Substitutions in an antibody Fv against bacterial thioredoxin

This Fv covers the thioredoxin surface around the active-site cysteines: an exposed tryptophan, an acidic loop beside it, and a neighboring, largely hydrophobic loop that carries a methionine. All structures and outcomes here are computed rather than measured, so real binding may differ.

The target sequence is: MAVIEVTDKTFEQEMKEGLVLVDFWAPWCGPCRMQGPILDDLAGELEGSLTVAKLNVDENPEVAGRFGIMSIPTMMVFKDGEAVKTMVGVHRKDQLTDILNPYL

The starting Fv is: VH: QVQLVQSGAEVKKPGASVKVSCKASGYTFTDSTMHWVRQAPGQGLEWMGRIVPENGAAKYAPRLQDRVTMTRDTSTSTVYMELSSLRSEDTAVYYCARVNYTDDGTEAYWGQGTTVTVSS VL: DVVMTQSPLSLPVTLGQPASISCKSSQSFDEEYAKGLINWFQQRPGQSPRRLIYEASKRDSGVPDRFSGSGSGTDFTLKISRVEAEDVGVYYCMQDVLSLFTFGQGTRLEIK

A model of the two together, with the target as the first chain:
């Protein structure tokens, strides 16, 4: 499954069940462009075990503000609606896999 | 060889508007934000706002929000800042600036500045 | 609203001596973000500003190594190890949160 787009309106529903990795990004963010392809690859490899989502912080200030997002890329891991990890900055696929492994 | 070249100095009367341009070259115009910062004589830097050239979305400093408009033309790689209902306290040098968001650039770039003088 | 407070506002320095400029944010940051948000700019007389430091401590391209930045939390410092005549100007800290800027008031460095 491809990376899904989430918004201020859809966020709660999309985090409700299972393991979700959320990428907080914006189009003006150079490092975010490096992170995107890594997440596309991860979403394909962990289909069925992980949902990968992205949220544009310029368009969705409520969720970004709620979680105190101050720089991007920032990623968060949700397990059954509860935030369990926050990762600031670009992460390689092996770093993300190591972080996610305990929850898989 | 990033360059930001601004339009020339302006003299305006109170109540008028001014539109300052900033032409960018030497990088991919749509990949970063463009900021506008002004400086009144003898004063510090005041952030006015920024525009995202990819989609034209802008965010403005709350103090100026009702008087400032930023636009862009991707075909000419140019951003514009328009300030309306000018007052004498708007007399300043106006800068455009590209300040890279981490890891992308080796330098921040500023235009040469545009002096706007508001006098009756 | 975030306020960035610089001290001193005026800094007379003897050539060859060190200089230190403080910047304090009114907003407390999670340590994960703190350094990444802070930039320092130099404005020489009659010139556009120039970035010296990004991510609190990283020198921008072409910036001499006599300039250094440090700090964490709410407190950040720019140091010049040996002031040169060309360092005369105004120095600004700036906080960048999601491409929204807040400048400090500036510190005027002068040779006495």
């Amino acid at each position: 499954m491809a990376v899904i787009e989430v918004t201020d309106k859809t966020f709660e529903q999309e985090m409700k069940e299972g393991l979700v990795l959320v990428d907080f990004w914006a189009p003006w963010c150079g490092p975010c462009r490096m992170q995107g392809p890594i997440l596309d690859d991860l979403a394909g490899e962990l289909e069925g075990s992980l949902t990968v989502a992205k949220l544009n912080v310029d368009e969705n200030p409520e969720v970004a503000g709620r979680f105190g997002i101050m720089s991007i890329p920032t990623m968060m891991v949700f397990k059954d609606g509860e935030a369990v990890k926050t990762m600031v900055g670009v992460h390689r696929k092996d770093q993300l896999t190591d972080i996610l492994n305990p929850y898989l | 060889q990033v360059q930001l070249v601004q339009s020339g100095a302006e003299v305006k009367k109170p109540g008028a508007s001014v539109k300052v341009s900033c032409k960018a070259s030497g990088y991919t115009f749509t990949d970063s934000t463009m900021h506008w910062v002004r400086q009144a004589p003898g004063q510090g830097l005041e952030w006015m706002g920024r525009i995202v050239p990819e989609n034209g979305a802008a965010k403005y400093a709350p103090r100026l929000q009702d008087r400032v408009t930023m636009t862009r033309d991707t075909s000419t790689s140019t951003v514009y800042m328009e300030l309306s209902s000018l007052r004498s306290e708007d007399t300043a040098v106006y800068y455009c600036a590209r300040v890279n968001y981490t890891d992308d650039g080796t330098e921040a770039y500023w235009g040469q500045g545009t002096t706007v003088t508001v006098s009756s | 609203d975030v306020v960035m407070t610089q001290s001193p506002l005026s800094l007379p320095v003897t050539l060859g001596q060190p200089a230190s400029i403080s910047c304090k944010s009114s907003q407390s940051f999670d340590e994960e973000y703190a350094k990444g948000l802070i930039n320092w700019f130099q404005q020489r007389p009659g010139q556009s500003p120039r970035r010296l430091i990004y991510e609190a401590s990283k020198r921008d391209s072409g910036v001499p190594d006599r300039f250094s930045g440090s700090g964490s939390g709410t407190d950040f410092t720019l140091k010049i190890s040996r002031v040169e005549a060309e360092d005369v100007g105004v120095y600004y800290c700036m906080q960048d949160v999601l491409s929204l800027f807040t400048f400090g008031q500036g510190t005027r460095l002068e040779i006495k």

Numbering is sequential along each chain, with no antibody scheme applied. Each candidate is built on the current lead and compared with it, and its substitutions carry forward only if it takes over.

Candidate 1 is heavy-chain p.Thr33Leu + light-chain p.Phe29Ile. The threonine, in CDR-H1, rests on target Trp28, and the phenylalanine, in CDR-L1, on target Met70. The predicted effect on binding is favorable, and this becomes the current lead. Both new residues keep the same partners. Leucine plausibly offers the indole ring more nonpolar surface, but either substitution could be responsible.

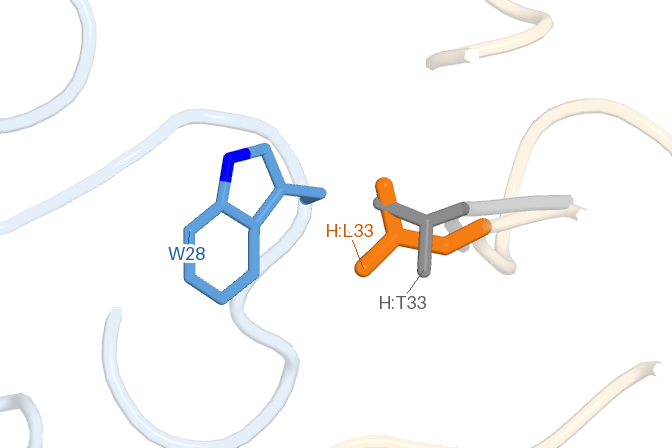
Heavy-chain p.Thr33Leu beside target Trp28, with the old side chain gray, the new one orange and the target blue. Only one of the repeated predictions is pictured each time, with dashes for its possible hydrogen bonds; the text goes by what most predictions agree on, which may be fewer bonds.

Candidate 2 is heavy-chain p.Lys59Asn + light-chain p.Leu98Ile. The CDR-H2 lysine forms a salt bridge with target Asp58. The CDR-L3 leucine sits among target Val57, Met70, Ser71 and Ile72, with a backbone-to-backbone hydrogen bond to Met70. In this binder, the pair sharply reduces predicted binding. No reliable pose emerges. Losing the charge could matter, as could moving the leucine's branch closer to the backbone.

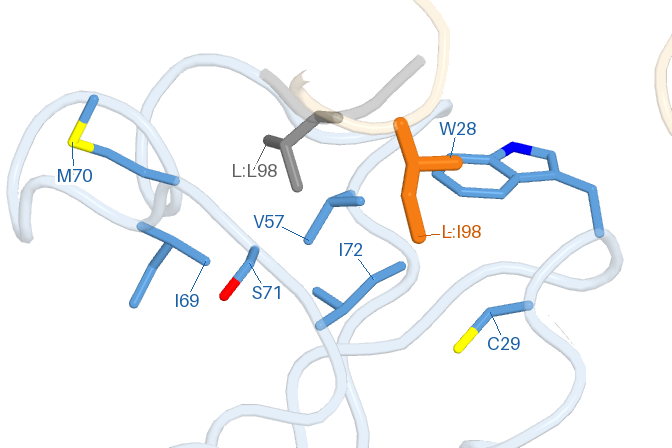
Light-chain p.Leu98Ile, overlaid on the lead's pose, with target Val57, Met70 and Ile72.

Candidate 3 is light-chain p.Lys58Asn + p.Leu98Gly. This lysine, in CDR-L2, has no consistent target contact, while the leucine lies against the target's Met70 loop. The variant's predicted engagement fades badly, and its placement is uncertain. Glycine is the likelier cause, since it removes a well-packed side chain and loosens the backbone.

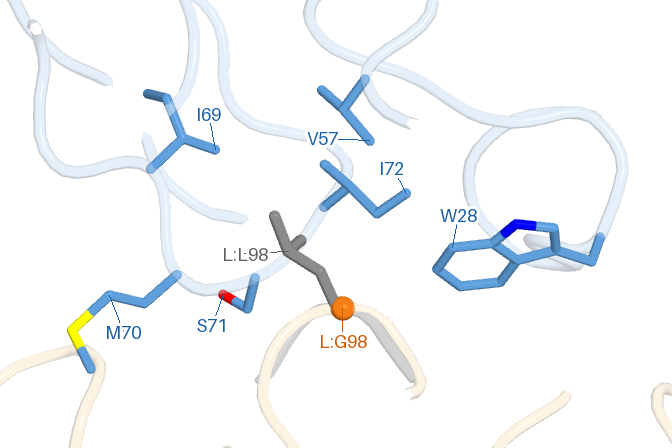
Light-chain p.Leu98Gly, overlaid on the lead's pose, with target Val57, Met70 and Ile72.

Candidate 4 is heavy-chain p.Thr102Leu + light-chain p.Tyr33Thr. The CDR-H3 threonine touches target Pro31, and the CDR-L1 tyrosine spans target Met70, Ser71 and Val88. When the pair is modeled, the complex is essentially unaffected, so the lead stays. The new leucine still meets Pro31, the new threonine keeps only Met70, and light-chain Glu32 leaves target Val88. Those Val88 contacts may be dispensable, unless the leucine compensates.

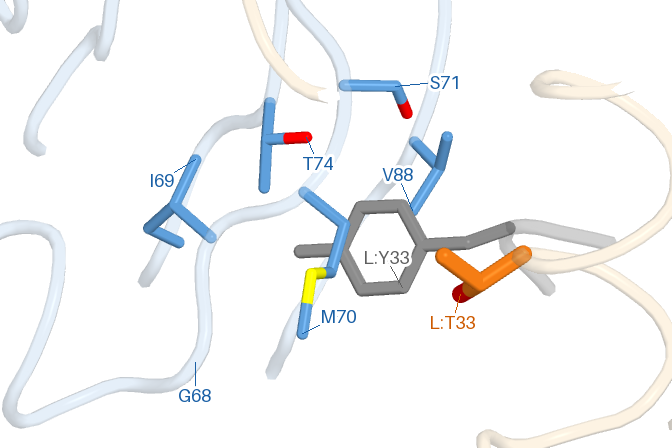
Light-chain p.Tyr33Thr with target Met70, Ser71 and Val88.

Candidate 5 is heavy-chain p.Glu54Gln + light-chain p.Tyr33Pro. The CDR-H2 glutamate only grazes target Pro27, and the tyrosine covers target Met70, Ser71 and Val88. With these, the modeled association seems to hold, and the lead is unchanged. Glutamine still grazes Pro27, while proline has no lasting contact. Heavy-chain Tyr101 trades its hydrogen bond to target Ile72 for one to Gly30, and new packing appears at target Met34 and Ile69, which may offset the missing ring.

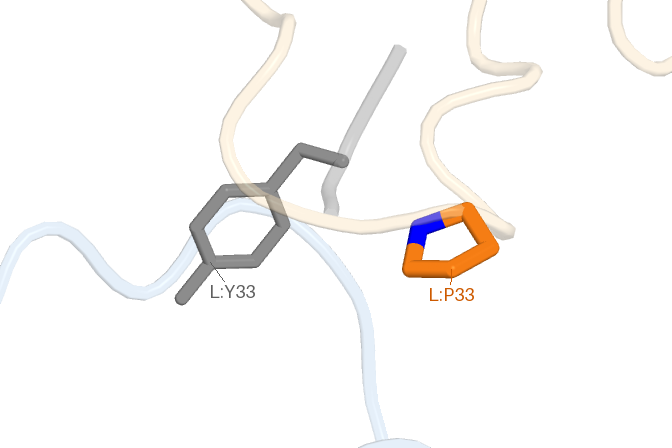
Light-chain p.Tyr33Pro, with the old binder overlaid on the new pose and no target residue near enough to draw.

Candidate 6 is heavy-chain p.Arg50Gly + light-chain p.Tyr33Lys. The CDR-H2 arginine pairs with target Asp58, and the tyrosine is the same one beside target Met70. The prediction is that this binder may well bind far less avidly. It has no dependable pose. Since the tyrosine has already proved replaceable, suspicion falls on the lost salt bridge, though lysine could also be unwelcome beside a nonpolar patch.

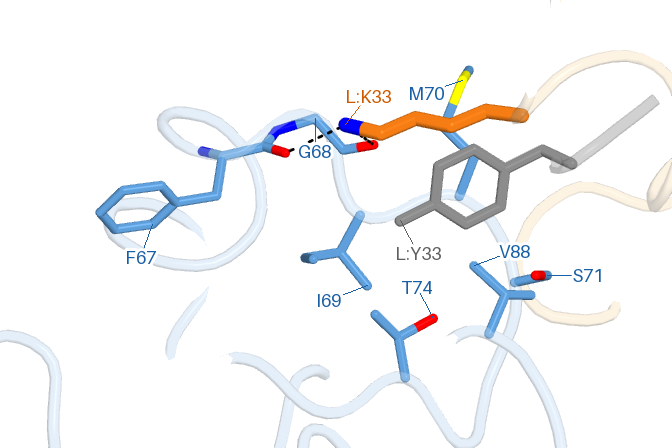
Light-chain p.Tyr33Lys with target Met70, Ser71, Thr74 and Val88.

Candidate 7 is heavy-chain p.Leu33Tyr + light-chain p.Val97Tyr. The leucine contacts target Trp28, and the CDR-L3 valine contacts target Met70. The computed effect on binding is strongly detrimental. The complex is too uncertain to read contacts from. Both substitutions put a large ring where a smaller aliphatic group already meets the target, so crowding at either site is a reasonable guess.

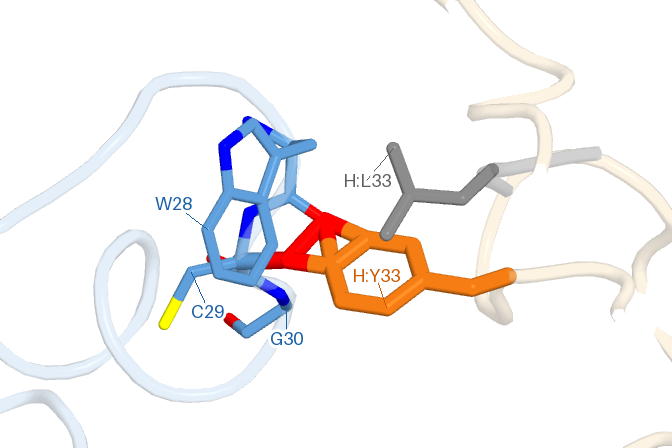
Heavy-chain p.Leu33Tyr with target Trp28, Cys29 and Gly30.

Candidate 8 is heavy-chain p.Leu33Val + light-chain p.Leu37Gln. The first leucine lies on target Trp28 and the second, in CDR-L1, on target Met70. Predicted engagement remains about steady, and neither substitution is kept. Both replacements retain their partners, suggesting that valine and glutamine's methylenes supply enough packing. Elsewhere, heavy-chain Lys59 loses its salt bridge to target Asp58, while heavy-chain Asp103 reaches target Met34.

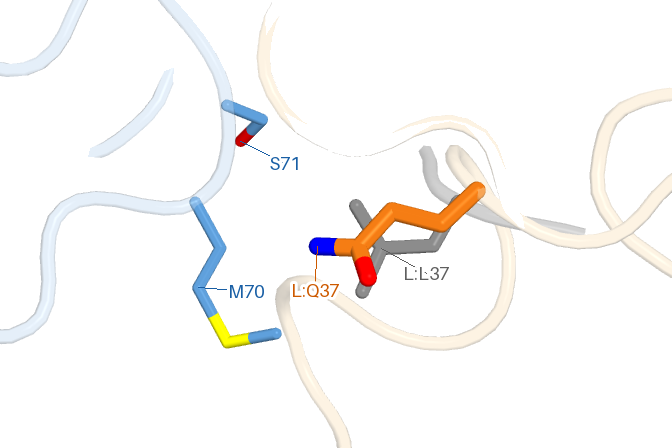
Light-chain p.Leu37Gln with target Met70 and Ser71.

Candidate 9 is light-chain p.Leu98Phe alone, replacing the leucine nestled among target Val57, Met70, Ser71 and Ile72. When it is modeled, the complex is severely destabilized. No convincing pose remains, and this time the cause is a single substitution. Hydrophobicity is evidently not enough: the site probably fits leucine's shape and cannot accommodate a broad, rigid ring.

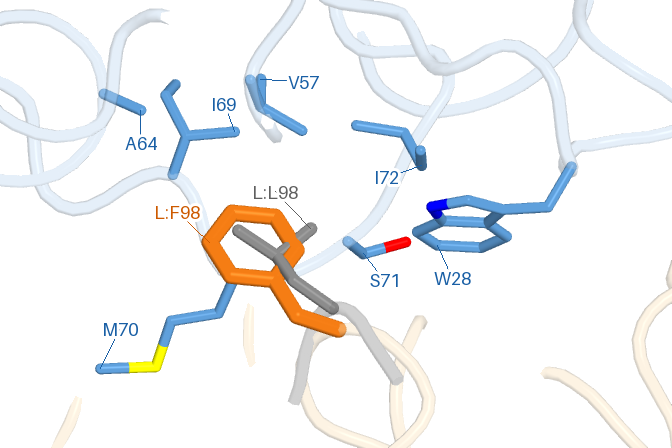
Light-chain p.Leu98Phe with target Trp28, Val57, Met70 and Ile72.

Candidate 10 is light-chain p.Ile29Phe + p.Leu98Gly, restoring the starting phenylalanine at position 29. Both outgoing residues touch target Met70. With this pair, the predicted association seems to deteriorate steeply. The Fv cannot be placed reliably. The starting design docks with that phenylalanine present, so the glycine shared with candidate 3 is the stronger suspect.

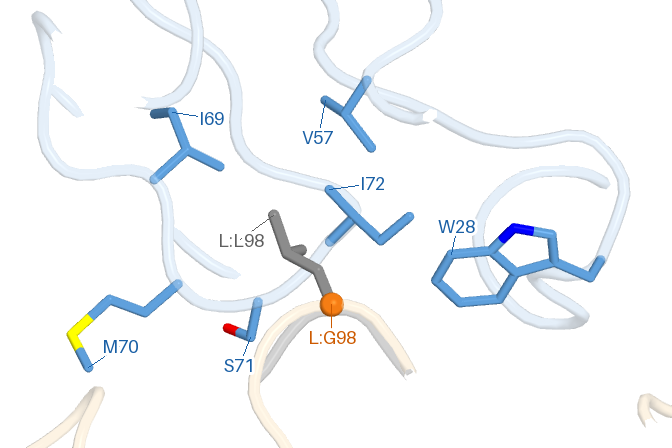
Light-chain p.Leu98Gly, superimposed on the lead's pose, with target Trp28, Val57 and Met70.

Candidate 11 is heavy-chain p.Ala57Lys, at a CDR-H2 position with no regular target contact. In this binder, the substitution does not appreciably alter predicted binding, and the lead stands. The lysine does form a salt bridge with target Glu59, and heavy-chain Asp31 picks up target Arg33. An exposed ion pair may only just repay the cost of shedding water and ordering a flexible side chain.

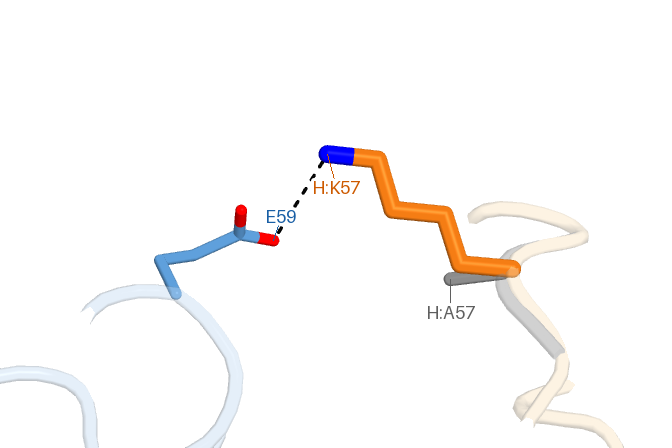
Heavy-chain p.Ala57Lys with target Glu59.

Candidate 12 is heavy-chain p.Arg50Leu + p.Glu54Phe. The arginine bridges to target Asp58, and the glutamate brushes target Pro27. The variant's engagement is expected to fade markedly. Leucine finds no stable partner, phenylalanine only skims target Arg33, and heavy-chain Tyr101 comes off target Trp28, Cys29 and Ser71. Together with candidate 6, this points toward the arginine's salt bridge, although neither candidate isolates it.

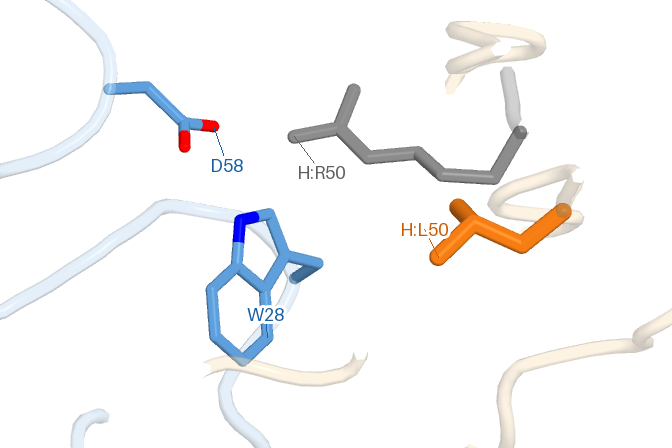
Heavy-chain p.Arg50Leu with target Trp28 and Asp58.

Candidate 13 is light-chain p.Asp30Pro, replacing a CDR-L1 aspartate that makes no sustained target contact. By prediction, the binder may well bind more avidly, and it becomes the current lead. Proline settles against target Met70, and light-chain Leu98 adds target Ile69, although heavy-chain Tyr101 loses target Ser71. A nonpolar ring probably suits the methionine better than a carboxylate does, and it may also stiffen the loop.

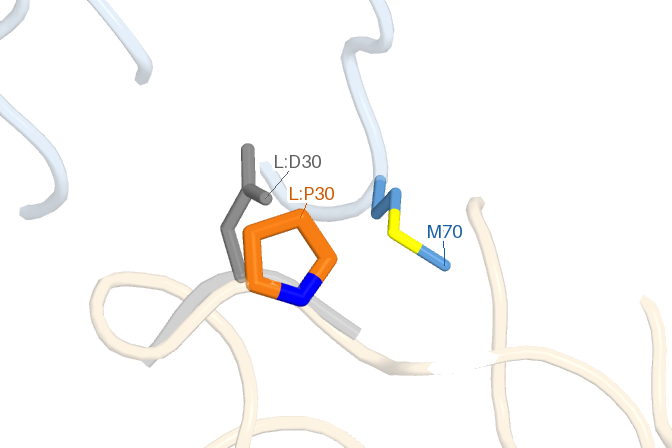
Light-chain p.Asp30Pro with target Met70.

Candidate 14 is heavy-chain p.Ala57Lys + light-chain p.Tyr33His. The alanine has no steady partner, while the tyrosine now touches target Ile69, Met70, Ser71 and Val88. The predicted effect is favorable, so both substitutions enter the current lead. Histidine keeps Met70 and Ser71 and hydrogen-bonds to the serine. The new lysine pairs with target Glu59 as heavy-chain Lys59 loses its bridge to target Asp58. The neutral result of candidate 11 hints that histidine contributes, but the background has changed and the two may act together.

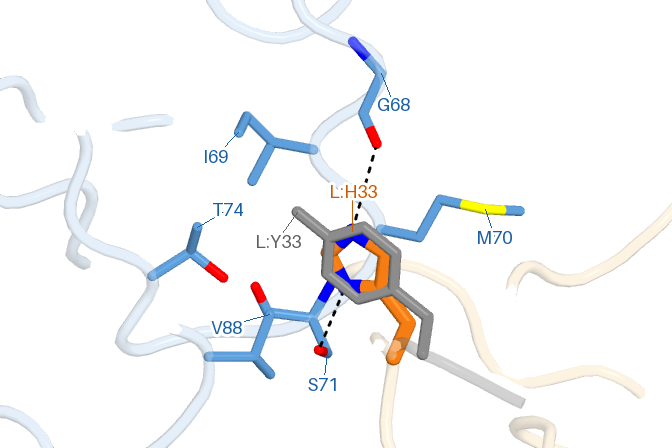
Light-chain p.Tyr33His with target Ile69, Met70, Ser71 and Val88.

Candidate 15 is heavy-chain p.Tyr101Asn + light-chain p.Leu37Ile. The CDR-H3 tyrosine leans on target Trp28 and shares a backbone hydrogen bond with target Gly30, while the leucine touches target Met70. The computed association seems to hold, leaving the lead in place. Asparagine just reaches target Pro31, and isoleucine stays on Met70. Compensation may come from heavy-chain Val52 meeting Trp28 and heavy-chain Lys59 regaining its salt bridge.

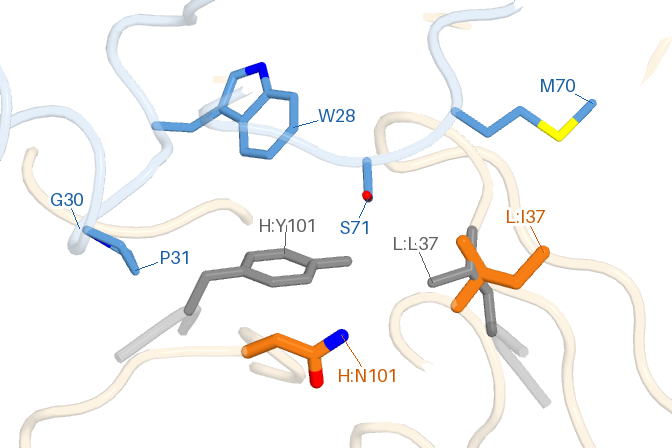
Heavy-chain p.Tyr101Asn + light-chain p.Leu37Ile with target Trp28, Gly30, Pro31 and Met70.

Candidate 16 is light-chain p.Val97Asp + p.Leu98Phe. Both residues contact target Met70, and the leucine also reaches target Val57, Ile69, Ser71 and Ile72. This binder is predicted to bind much less avidly, with no trustworthy pose. Phenylalanine alone does similar damage in candidate 9, so any added cost of a charge beside the methionine cannot be separated out.

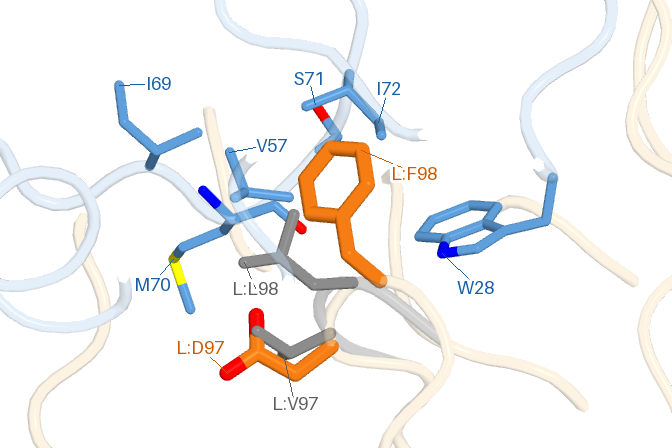
Light-chain p.Val97Asp + p.Leu98Phe, overlaid on the lead's pose, with target Val57, Met70 and Ile72.

Candidate 17 is light-chain p.Glu32Ile + p.His33Ser. The glutamate rests on target Val88, and the histidine contacts target Met70 and hydrogen-bonds to Ser71. In this binder, the pair reduces predicted binding. Isoleucine keeps Val88, but serine makes only glancing contact with Ser71 and Val88. Losing histidine's packing and hydrogen bond is a plausible cause, though the isoleucine may share the blame.

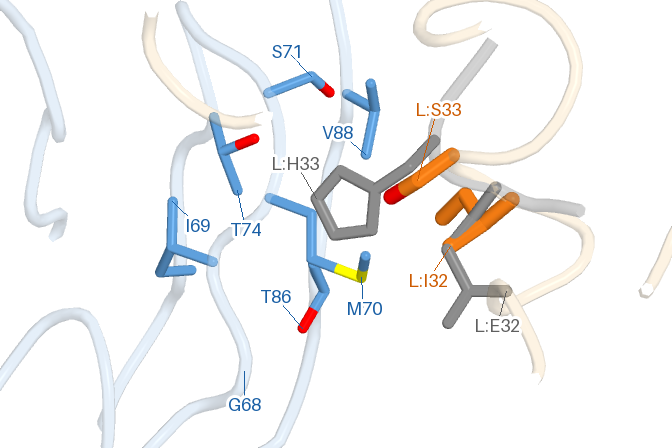
Light-chain p.Glu32Ile + p.His33Ser with target Met70, Ser71 and Val88.

Candidate 18 is light-chain p.Asp96Trp + p.Leu98Val. The CDR-L3 aspartate hardly reaches target Met70, whereas the leucine fills the space between target Val57 and the Met70 loop. When the pair is modeled, the complex is strongly destabilized. The pose shifts: valine misses Val57, and its backbone hydrogen bond goes to target Ile69 instead of Met70. Tryptophan still only grazes Met70, and heavy-chain packing against target Asp58 and Glu59 is lost. Valine may be too short for the site, though tryptophan's bulk could also move the Fv.

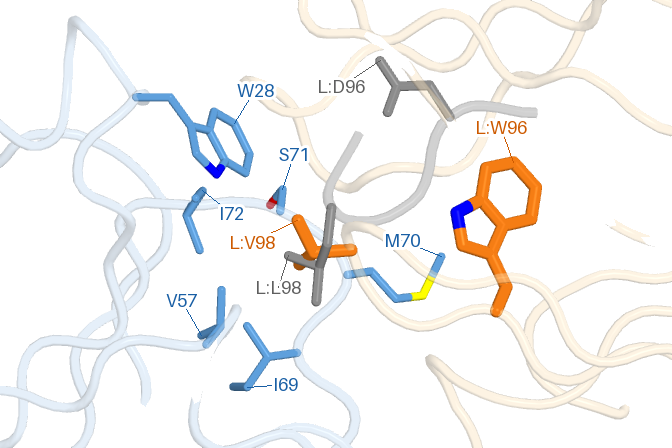
Light-chain p.Asp96Trp + p.Leu98Val with target Val57, Ile69 and Met70.

The best design overall is candidate 14, carrying heavy-chain p.Thr33Leu + p.Ala57Lys and light-chain p.Phe29Ile + p.Asp30Pro + p.Tyr33His. It is predicted to bind far better than the start, with a confidently modeled interface.

Its sequence is: VH: QVQLVQSGAEVKKPGASVKVSCKASGYTFTDSLMHWVRQAPGQGLEWMGRIVPENGKAKYAPRLQDRVTMTRDTSTSTVYMELSSLRSEDTAVYYCARVNYTDDGTEAYWGQGTTVTVSS VL: DVVMTQSPLSLPVTLGQPASISCKSSQSIPEEHAKGLINWFQQRPGQSPRRLIYEASKRDSGVPDRFSGSGSGTDFTLKISRVEAEDVGVYYCMQDVLSLFTFGQGTRLEIK

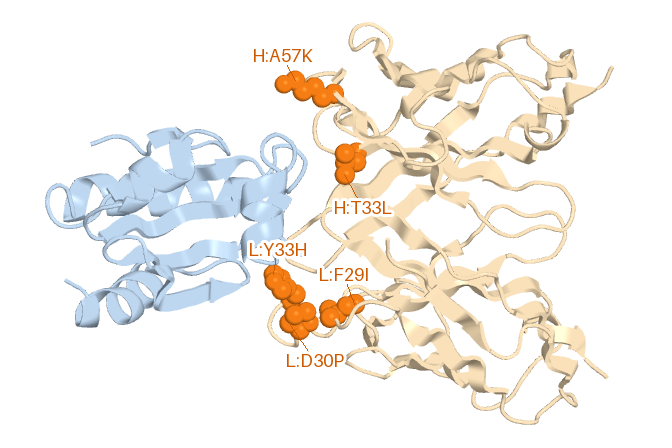
The whole final complex, with thioredoxin pale blue, the Fv pale orange and side chains that differ from the start as orange spheres.

For this surface, the predictions most clearly favor leucine at light-chain 98, seated between target Val57 and Ile72 with its backbone bonded to Met70. Every candidate replacing it fares far worse, although only phenylalanine is tested alone. Around target Met70, they favor compact packing from light-chain Pro30, Leu37 and Val97, with proline the one individually demonstrated gain and position 37 fairly tolerant. Light-chain 33 accepts several residues, but the best design uses a histidine that hydrogen-bonds to target Ser71.

On the heavy chain, the predictions favor a modest aliphatic residue, leucine or valine, at position 33 against target Trp28, and positive charge facing target Asp58 and Glu59. Heavy-chain Arg50 looks like the charge to preserve, whereas the lysine salt bridges seem less decisive and heavy-chain Tyr101 appears replaceable. The things to avoid are reshaping light-chain Leu98, removing that arginine, and putting large rings at heavy-chain 33 and light-chain 97 together.